# Editing a nanobody against a DUF4240 protein

The target is a DUF4240 domain-containing protein from Actinomycetes, and the sequence used here may be a single domain of it. The site is mostly helical: one stretch is rich in glutamate and aspartate, and another mixes acidic residues with histidine, leucine and asparagine.

Target sequence: MLPTPEHEDRFWSLLEEAWAPQSKKTNKARRKLAERRPGKDVDVEDLEEAWEDVQEHLEAACAELTTEELTDLDRVVERKLYNLDRADLQEVTDGSDDGFLYARGFIVAMGRTYYEAAKAEPRLAVPDAEAEEMCYLFAHLNQNRFGTFPETNSGISRESCSNPTGWPTLTN

Starting nanobody (VHH, 116 residues): QLQLVESGGGLVQAGGSLRLSCTASGSTYKMGWFRQGPGKEREFVAYIYLRSGNTYYADSVKGRFTISRDNAKNTLYLQMNSLKSEDTAVYYCAAVPSPVWYIEVWGKGTRVTVSS

This is the structural model for those sequences.
């Protein structure tokens, strides 16, 4: 089951609302991720610290959502992570299969503009940046409230190396 | 293993007040209250995040309920004012120990009955 454009717009809007309370300096740094020269180093420590607050705001904004609503948001995140599951992005980001998943979580967590920029130009990814929490945020909320891990029924996986289009040179 | 013990439930008249307590045996990322009314699903009431101190409330209780904590006693409170009959429920303390290994732990609950 694919996320709809309306599900995607809702996800990005919730995420931007969660970022909005952060300082002007922090949000400027976030927007500049997409604008930097591909491959140029950047220090994201302030963004990773701010993500802790953004996660709290995002969870709170979802506190009264239904299982269906949380599952739809999880479908969006699953698809966004799947679409970044590519050898060229792993080459920029350093890590194991889990480290690459968490690096893709960071790209999603920084918002739509950076997500689209890094998807189009892998050298905009930041080598050591991670947001593990983004990867399963809505699934965990659903599990905690309703006792079940949501079934997205999507036929894809957010795990590394699961998207055949992203790994065309794999050999066994 | 994180344990949660609630107390403070009871019978109260509509318009009255009650304070619930929850003592946690260990550190947490966030703590909160949920409630389950007769024949209803468990619903969110309030959260507090221990790192930031930020608080969040269900729309149905905003302005009437206040969540707080005492760090020295590792105790969570829910001050419930202007109680209504629809606030009748079993109230559960809940805690998440970590933001990354997101396992929610629940207390056994404490009953609140609001009479008219």
């Amino acid at each position: 089951m694919l996320p709809t454009p309306e599900h995607e717009d809702r996800f990005w809007s919730l995420l931007e609302e969660a970022w909005a309370p952060q300082s002007k300096k922090t949000n400027k740094a976030r927007r500049k991720l997409a604008e930097r020269r591909p491959g140029k180093d950047v220090d994201v420590e302030d963004l990773e610290e701010a993500w802790e607050d953004v996660q709290e705001h995002l969870e709170a904004a979802c506190a009264e959502l239904t299982t269906e609503e949380l599952t739809d948001l999880d479908r969006v995140v699953e698809r966004k992570l799947y679409n970044l599951d590519r050898a060229d992005l792993q080459e920029v980001t350093d890590g194991s299969d889990d480290g690459f998943l968490y690096a893709r979580g960071f790209i999603v967590a920084m918002g739509r503009t950076y997500y689209e920029a890094a998807k189009a130009e892998p050298r905009l990814a930041v080598p050591d940046a991670e947001a593990e929490e983004m990867c399963y945020l809505f699934a965990h909320l659903n599990q905690n409230r309703f006792g079940t891990f949501p079934e997205t029924n999507s036929g894809i996986s957010r795990e590394s190396c699961s998207n055949p289009t992203g790994w065309p040179t794999l050999t066994n | 293993q994180l344990q949660l013990v609630e107390s403070g439930g009871g019978l109260v008249q509509a318009g009255g007040s009650l304070r619930l307590s929850c003592t946690a045996s260990g550190s947490t990322y966030k703590m909160g209250w949920f409630r389950q009314g007769p024949g209803k699903e468990r619903e969110f009431v309030a959260y507090i995040y221990l790192r930031s101190g930020n608080t969040y409330y269900a729309d149905s209780v905003k302005g009437r309920f206040t969540i707080s904590r005492d760090n020295a006693k590792n105790t969570l409170y829910l001050q419930m004012n202007s109680l209504k009959s629809e606030d009748t429920a079993v109230y559960y303390c809940a805690a998440v120990p970590s933001p990354v290994w997101y396992i929610e732990v629940w207390g056994k609950g404490t009953r609140v009955t609001v009479s008219s």

All structures and binding effects described here, however believable, are computed and have not been measured. Numbering runs sequentially along each chain, without an antibody scheme, and residues belong to the binder unless identified as the target's. Each candidate makes two edits to the reference, the best design so far, and is compared with it.

## Around target E59

The first candidate combines Y49S and P99Y, and comes out far behind the starting design in the prediction. Y49 originally rests against target E56 and hydrogen-bonds to target E59, while P99 only grazes target Q55 and E133. The candidate cannot be placed reliably, so its contacts are unknown. Losing a ring at 49 or crowding the loop at 99 could each be responsible.

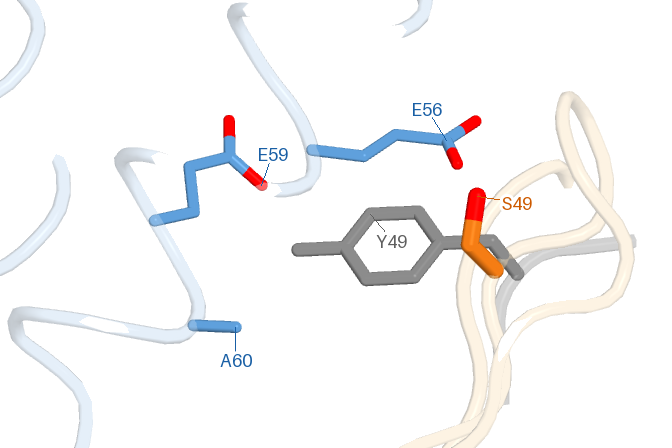
Y49S laid onto the reference pose near target E56, E59 and A60, with the old side chain gray, the new one orange and target residues blue. The close-ups each come from a single predicted structure, whose polar contacts are dashed; some don't hold up in repeat predictions, and the text doesn't count them.

K30R with Y102L is expected to help greatly, and this candidate becomes the reference. Arginine keeps lysine's salt bridge to target E59. Leucine gives up tyrosine's hydrogen bond to that glutamate but still fits against target E59, H140 and L141, and its backbone bonds to target N144. Elsewhere, Y47 gains contact with target A60 and A63, and F44 with target E64, while E104 loses its hold on target N144. The smaller side chain at 102 may let the binder settle differently, though the effects of the two edits cannot be separated.

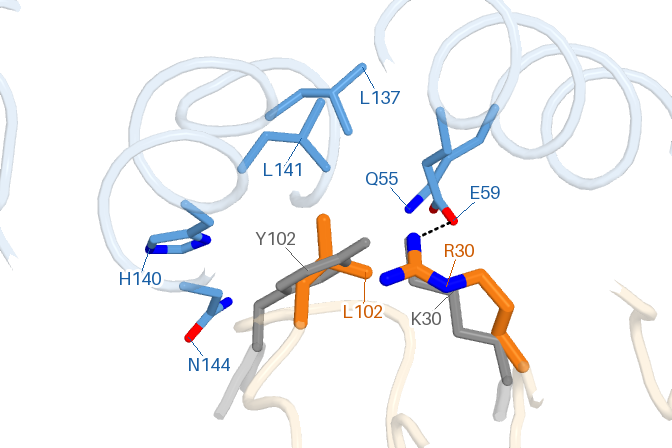
K30R and Y102L among target E59, H140, L141 and N144.

## The acidic helix and the binder's loops

Pairing Y56N with E104Y puts the candidate far behind in the prediction. Y56 lies across target E56, H57 and A60 and hydrogen-bonds to the histidine, whereas asparagine reaches only the alanine. Y104 gains packing and a hydrogen bond at target N144, but F44 parts from target A63 and E64, and Y47 from target A60. These wider losses may outweigh the gain.

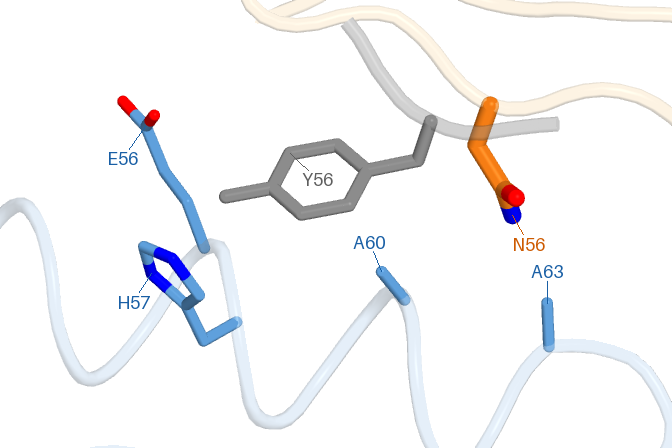
Y56N beside target E56, H57 and A60.

Next come R30K and S52Y, which together are expected to hurt badly. In the reference, R30 forms a salt bridge with target E59 and S52 a hydrogen bond with target E56. No dependable complex emerges for the candidate. Lysine makes the same bridge in the starting design, which casts suspicion on the bulky tyrosine, although the reversal at 30 may also contribute.

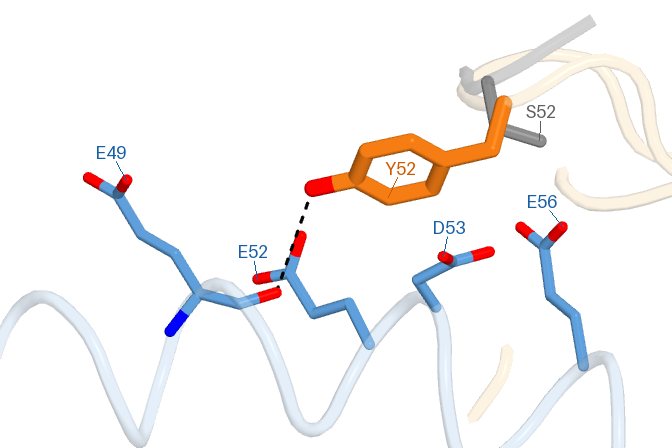
S52Y near target E52, D53 and E56.

With Y56E and I103T, the design falls far behind in the prediction. The edits remove the ring lying against target H57 and A60 and alter a residue that only brushes target N144. The new binding arrangement is uncertain, but a carboxylate placed beside target E56 would plausibly be repelled.

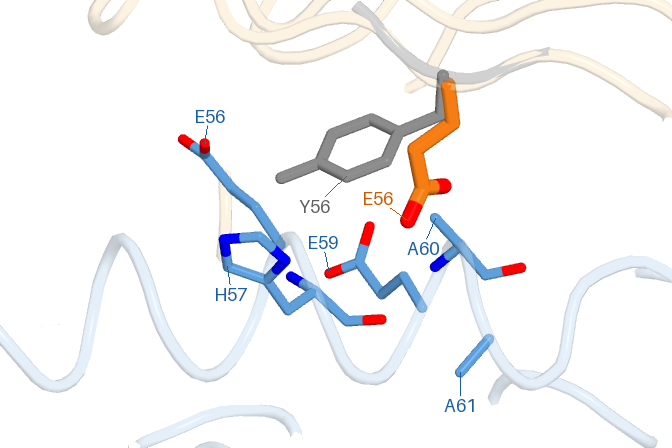
The binder's Y56E edit laid onto the reference pose, with target E56, H57, E59 and A60.

A different pair at the same positions, Y56S and I103R, is expected to hurt severely. Again the model finds no convincing placement. Serine is too short to cover target E56, H57 and A60 as tyrosine does, and arginine brings a long charged chain to the fringe near target N144. No negative charge is added this time, so acid repulsion cannot explain every setback involving position 56.

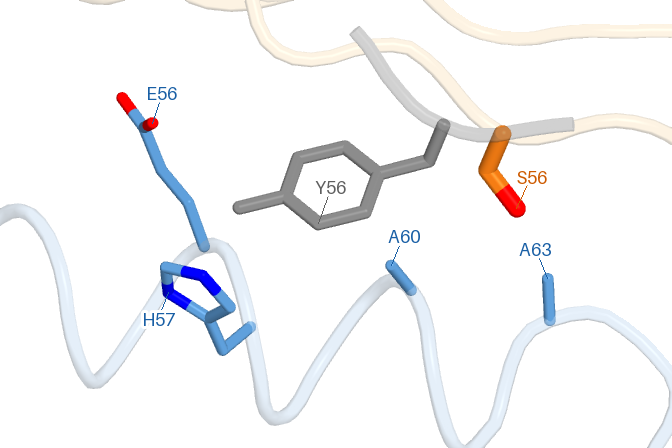
Y56S alongside target E56, H57, A60 and A63.

The candidate carrying N54H and W101N comes out about level in the prediction, so the reference stays. Histidine preserves the hydrogen bond from position 54 to target E56. At 101, tryptophan's packing against target H140 disappears, but the backbone now bonds to that histidine as well as to target N144. This suggests that the large ring is dispensable while the main chain stays engaged.

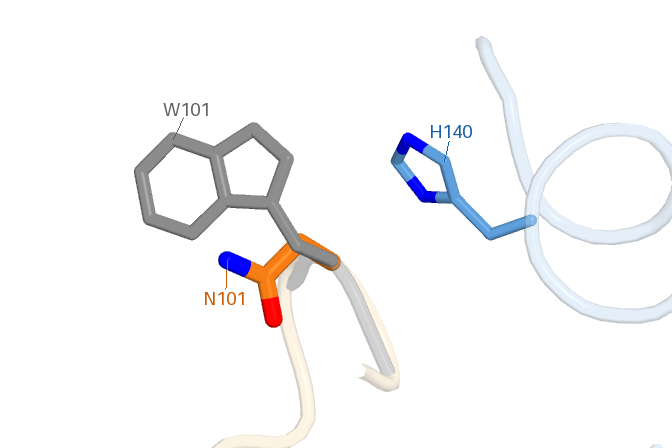
W101N next to target H140.

R30Y together with L102Y is expected to hurt a great deal. The reference uses R30 to pair with target E59 and L102 to cover target H140 and L141, and the candidate has no trustworthy structure to compare. Tyrosine at 102 is compatible with a defined complex in the starting design, so the missing positive charge at 30 is a likely contributor.

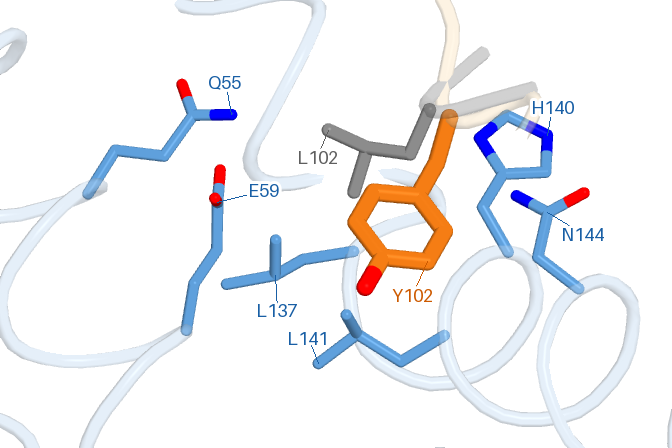
L102Y laid onto the reference pose among target E59, H140, L141 and N144.

S52F and P99L leave the next candidate far behind in the prediction. Phenylalanine lacks the hydroxyl through which S52 bonds to target E56. Leucine replaces a proline whose backbone bonds to target Q55 and whose ring restricts the loop's shape. The candidate's position is unresolved, but the result echoes the earlier ones with larger residues at 52 and 99.

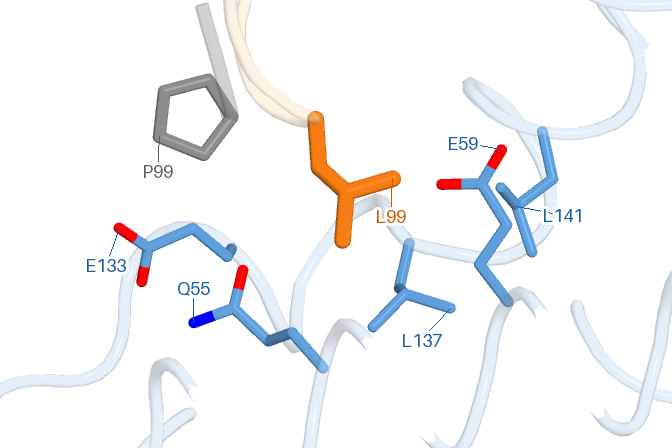
P99L near target Q55, E133 and L137.

## Flanking contacts at target A60, H140 and N144

Combining Y47T with N54D is expected to hurt considerably. Y47 leans on target A60 and A63, while threonine makes no lasting contact. Aspartate turns a hydrogen bond with target E56 into a close encounter between negative charges. Asparagine and aspartate are nearly the same shape, but only the amide normally donates a hydrogen bond. Either edit could account for the loss.

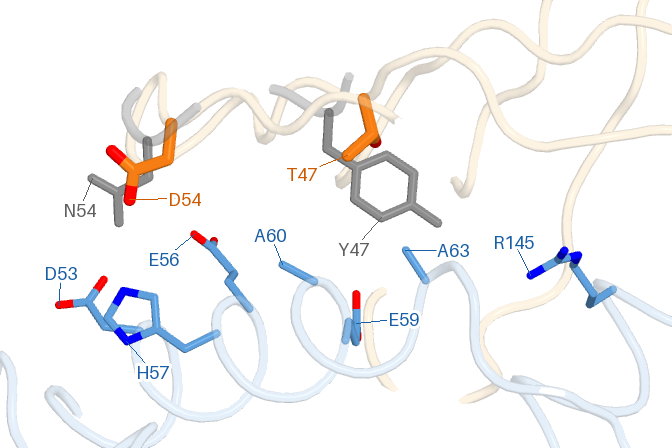
Y47T and N54D with target D53, E56, A60 and A63.

For W101Y with I103H, the prediction is essentially a tie, and neither edit is kept. Tyrosine reproduces tryptophan's contact with target H140 and its backbone bond to target N144. Histidine at 103, like isoleucine, scarcely reaches that asparagine. An unchanged interface fits the unchanged outcome.

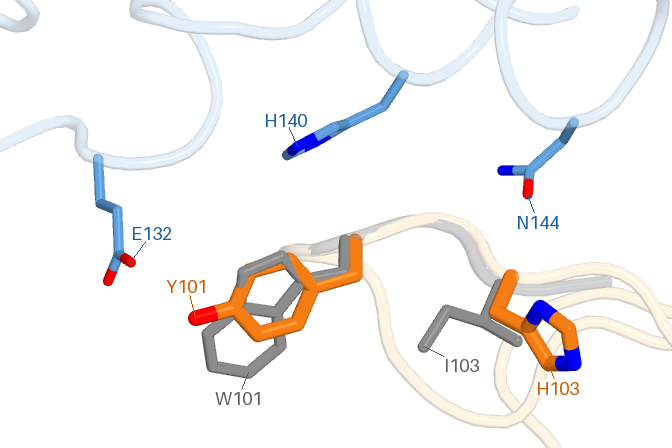
W101Y and I103H near target E132, H140 and N144.

The pair N54V and Y56F comes out far behind in the prediction. Both edits remove polar groups: the amide that bonds to target E56 and the hydroxyl of the tyrosine that bonds to target H57. Leaving those target side chains without partners may be costly, though the modelled complex is too uncertain to show it.

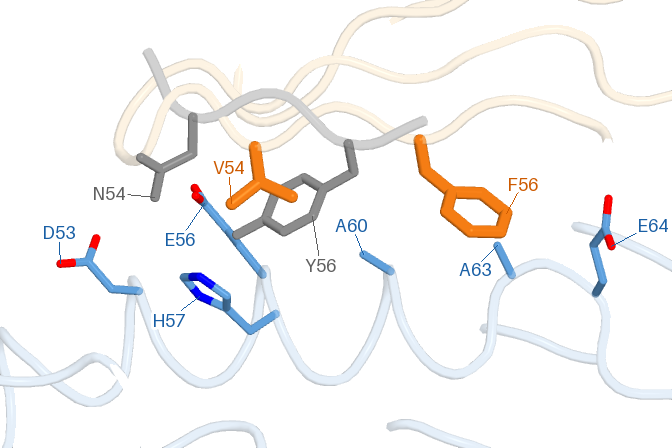
N54V and Y56F beside target D53, E56, H57 and A60.

V96T plus E104M is expected to hurt markedly. Position 96 has no stable contact with the target before or after, while methionine gains packing and a backbone bond at target N144. However, the whole binder shifts: Y29 leaves target E59, Y47 leaves target A60, and the binder's D59 approaches the like-charged target E64. A local gain seems to come at the expense of the overall fit.

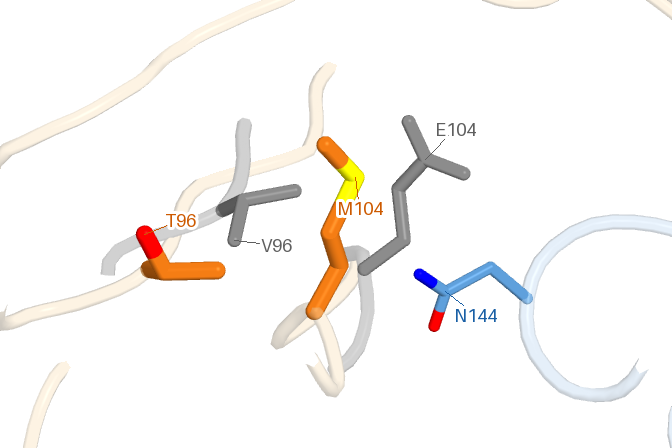
V96T and E104M with target N144.

Made together, Y49G and L102N are expected to hurt heavily. In the reference, Y49 lies against target E56 and E59 and hydrogen-bonds to the latter, while L102 fits against target E59, H140 and L141 and bonds through its backbone to target N144. Glycine removes the side chain at 49 altogether, and asparagine puts a polar amide where a nonpolar group sits. Either change could weaken the packing, but the candidate's placement is too doubtful to reveal its contacts.

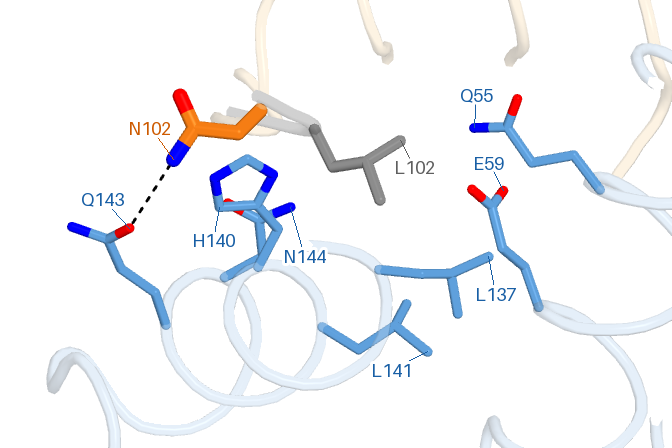
L102N among target E59, H140, L141 and N144.

With Y47F and V100Y, the candidate lands far behind in the prediction. Phenylalanine keeps the contacts with target A60 and A63. Tyrosine at 100 retains the backbone bond to target H140 but lies against target E133 instead of target E132, and the salt bridge from R30 to target E59 is lost. The larger residue may displace the binder enough to break that bridge, although neither edit is tested alone.

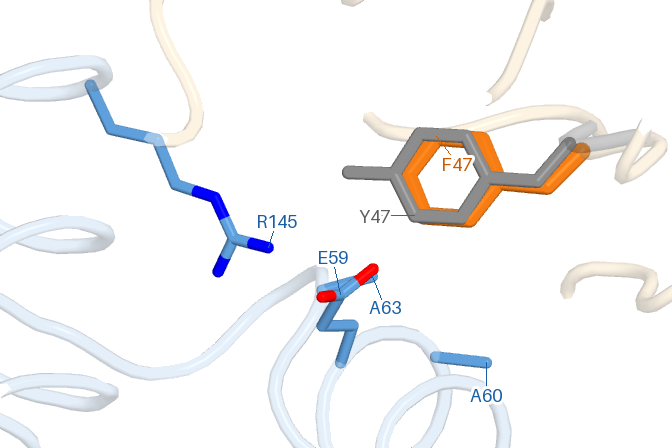
Y47F near target E59, A60, A63 and R145.

## Spanning the two helical stretches

Y49F with E104Q comes out ahead in the prediction, and both edits join K30R and Y102L in the reference. Phenylalanine still rests against target E56 and E59 without tyrosine's hydrogen bond, suggesting that the ring matters more than the hydroxyl. Where glutamate at 104 hardly meets target N144, glutamine lies against it and forms a hydrogen bond. F34 also picks up target R145. Shedding a negative charge may suit this acidic target, but the credit belongs to the pair.

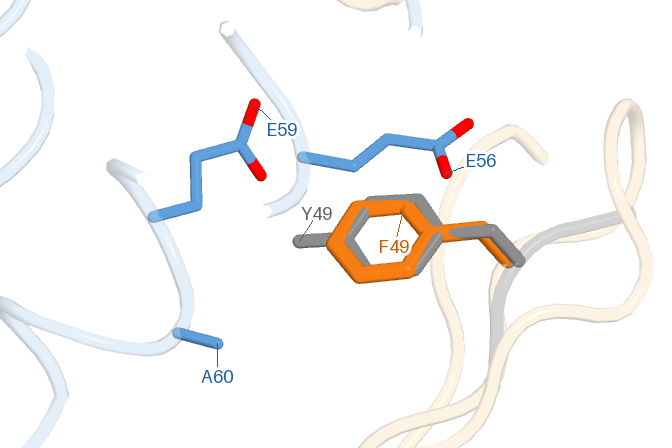
Y49F beside target E56, E59 and A60.

Applied to this reference, Y47I and Q104T are expected to hurt substantially. Threonine bonds to both the side chain and the backbone of target N144. Isoleucine, however, only skims target E59 and A60, where tyrosine sits against target A60 and A63. Y29 also loses target E59, and P99 its backbone bond to target Q55. Richer hydrogen bonding at one spot apparently cannot offset looser contact along the acidic helix.

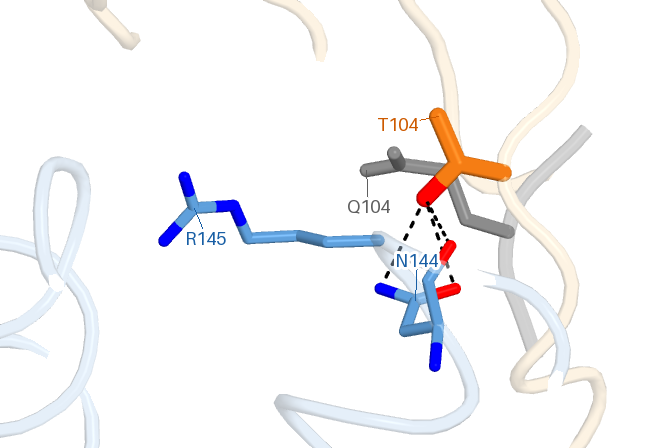
Q104T next to target N144 and R145.

Y56T with L102P is expected to help, and the candidate becomes the reference. Threonine keeps the contact with target A60 but gives up target H57. Proline retains the packing against target H140 and the backbone bond to target N144, while releasing target E59 and L141. Nearby, V100 gains contact with target E133 and W101 a backbone bond to target N144, and both lose contacts with target H140. The contacts alone do not explain the gain. One possibility is that proline stiffens the loop in a suitable shape.

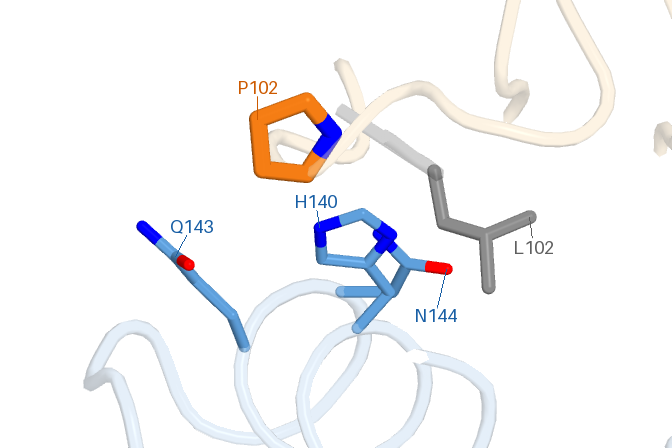
L102P, with the previous binder laid onto the new pose, near target H140, Q143 and N144.

## The whole interface

That last candidate is the best design overall. It carries K30R, Y49F, Y56T, Y102P and E104Q, has a confidently modelled interface, and comes out far ahead of the start in the prediction.

Final sequence: QLQLVESGGGLVQAGGSLRLSCTASGSTYRMGWFRQGPGKEREFVAYIFLRSGNTTYADSVKGRFTISRDNAKNTLYLQMNSLKSEDTAVYYCAAVPSPVWPIQVWGKGTRVTVSS

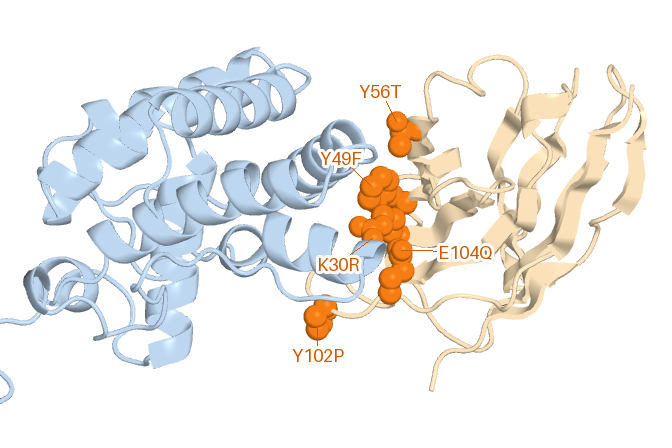
The final complex, with the target pale blue, the binder pale orange and the side chains that differ from the start shown as orange spheres.

Because every edit comes with a partner, the preferences at single positions are inferences. Along the acidic helix, the predictions favor positive charges and hydrogen-bond donors. R30 pairs with target E59, which Y29 also holds, and the unedited R51 bridges to target E52, D53 and E56. A small serine at 52 and a donor at 54, asparagine or histidine, suit target E56.

Aromatic rings supply the neighbouring packing, with phenylalanine or tyrosine favored at 49, and Y47 and F44 beside target A63. Position 56 is less clear. Threonine does well alongside P102, yet asparagine makes the same contact in a candidate that falls far behind, so the partner edit may be decisive.

Facing target H140 and N144, the predictions favor a loop that keeps P99 and V100, has compact, nonpolar leucine or proline at 102, and offers neutral glutamine at 104. Positions 101 and 103 tolerate some variation.

The predictions argue against new acidic residues at 54 or 56, bulky replacements at 52, 99 or 100, losing the rings at 47 or 49, and removing the positive charge at 30. Extra contact with target N144 appears worthwhile only when the binder also keeps its modelled hold on the acidic helix.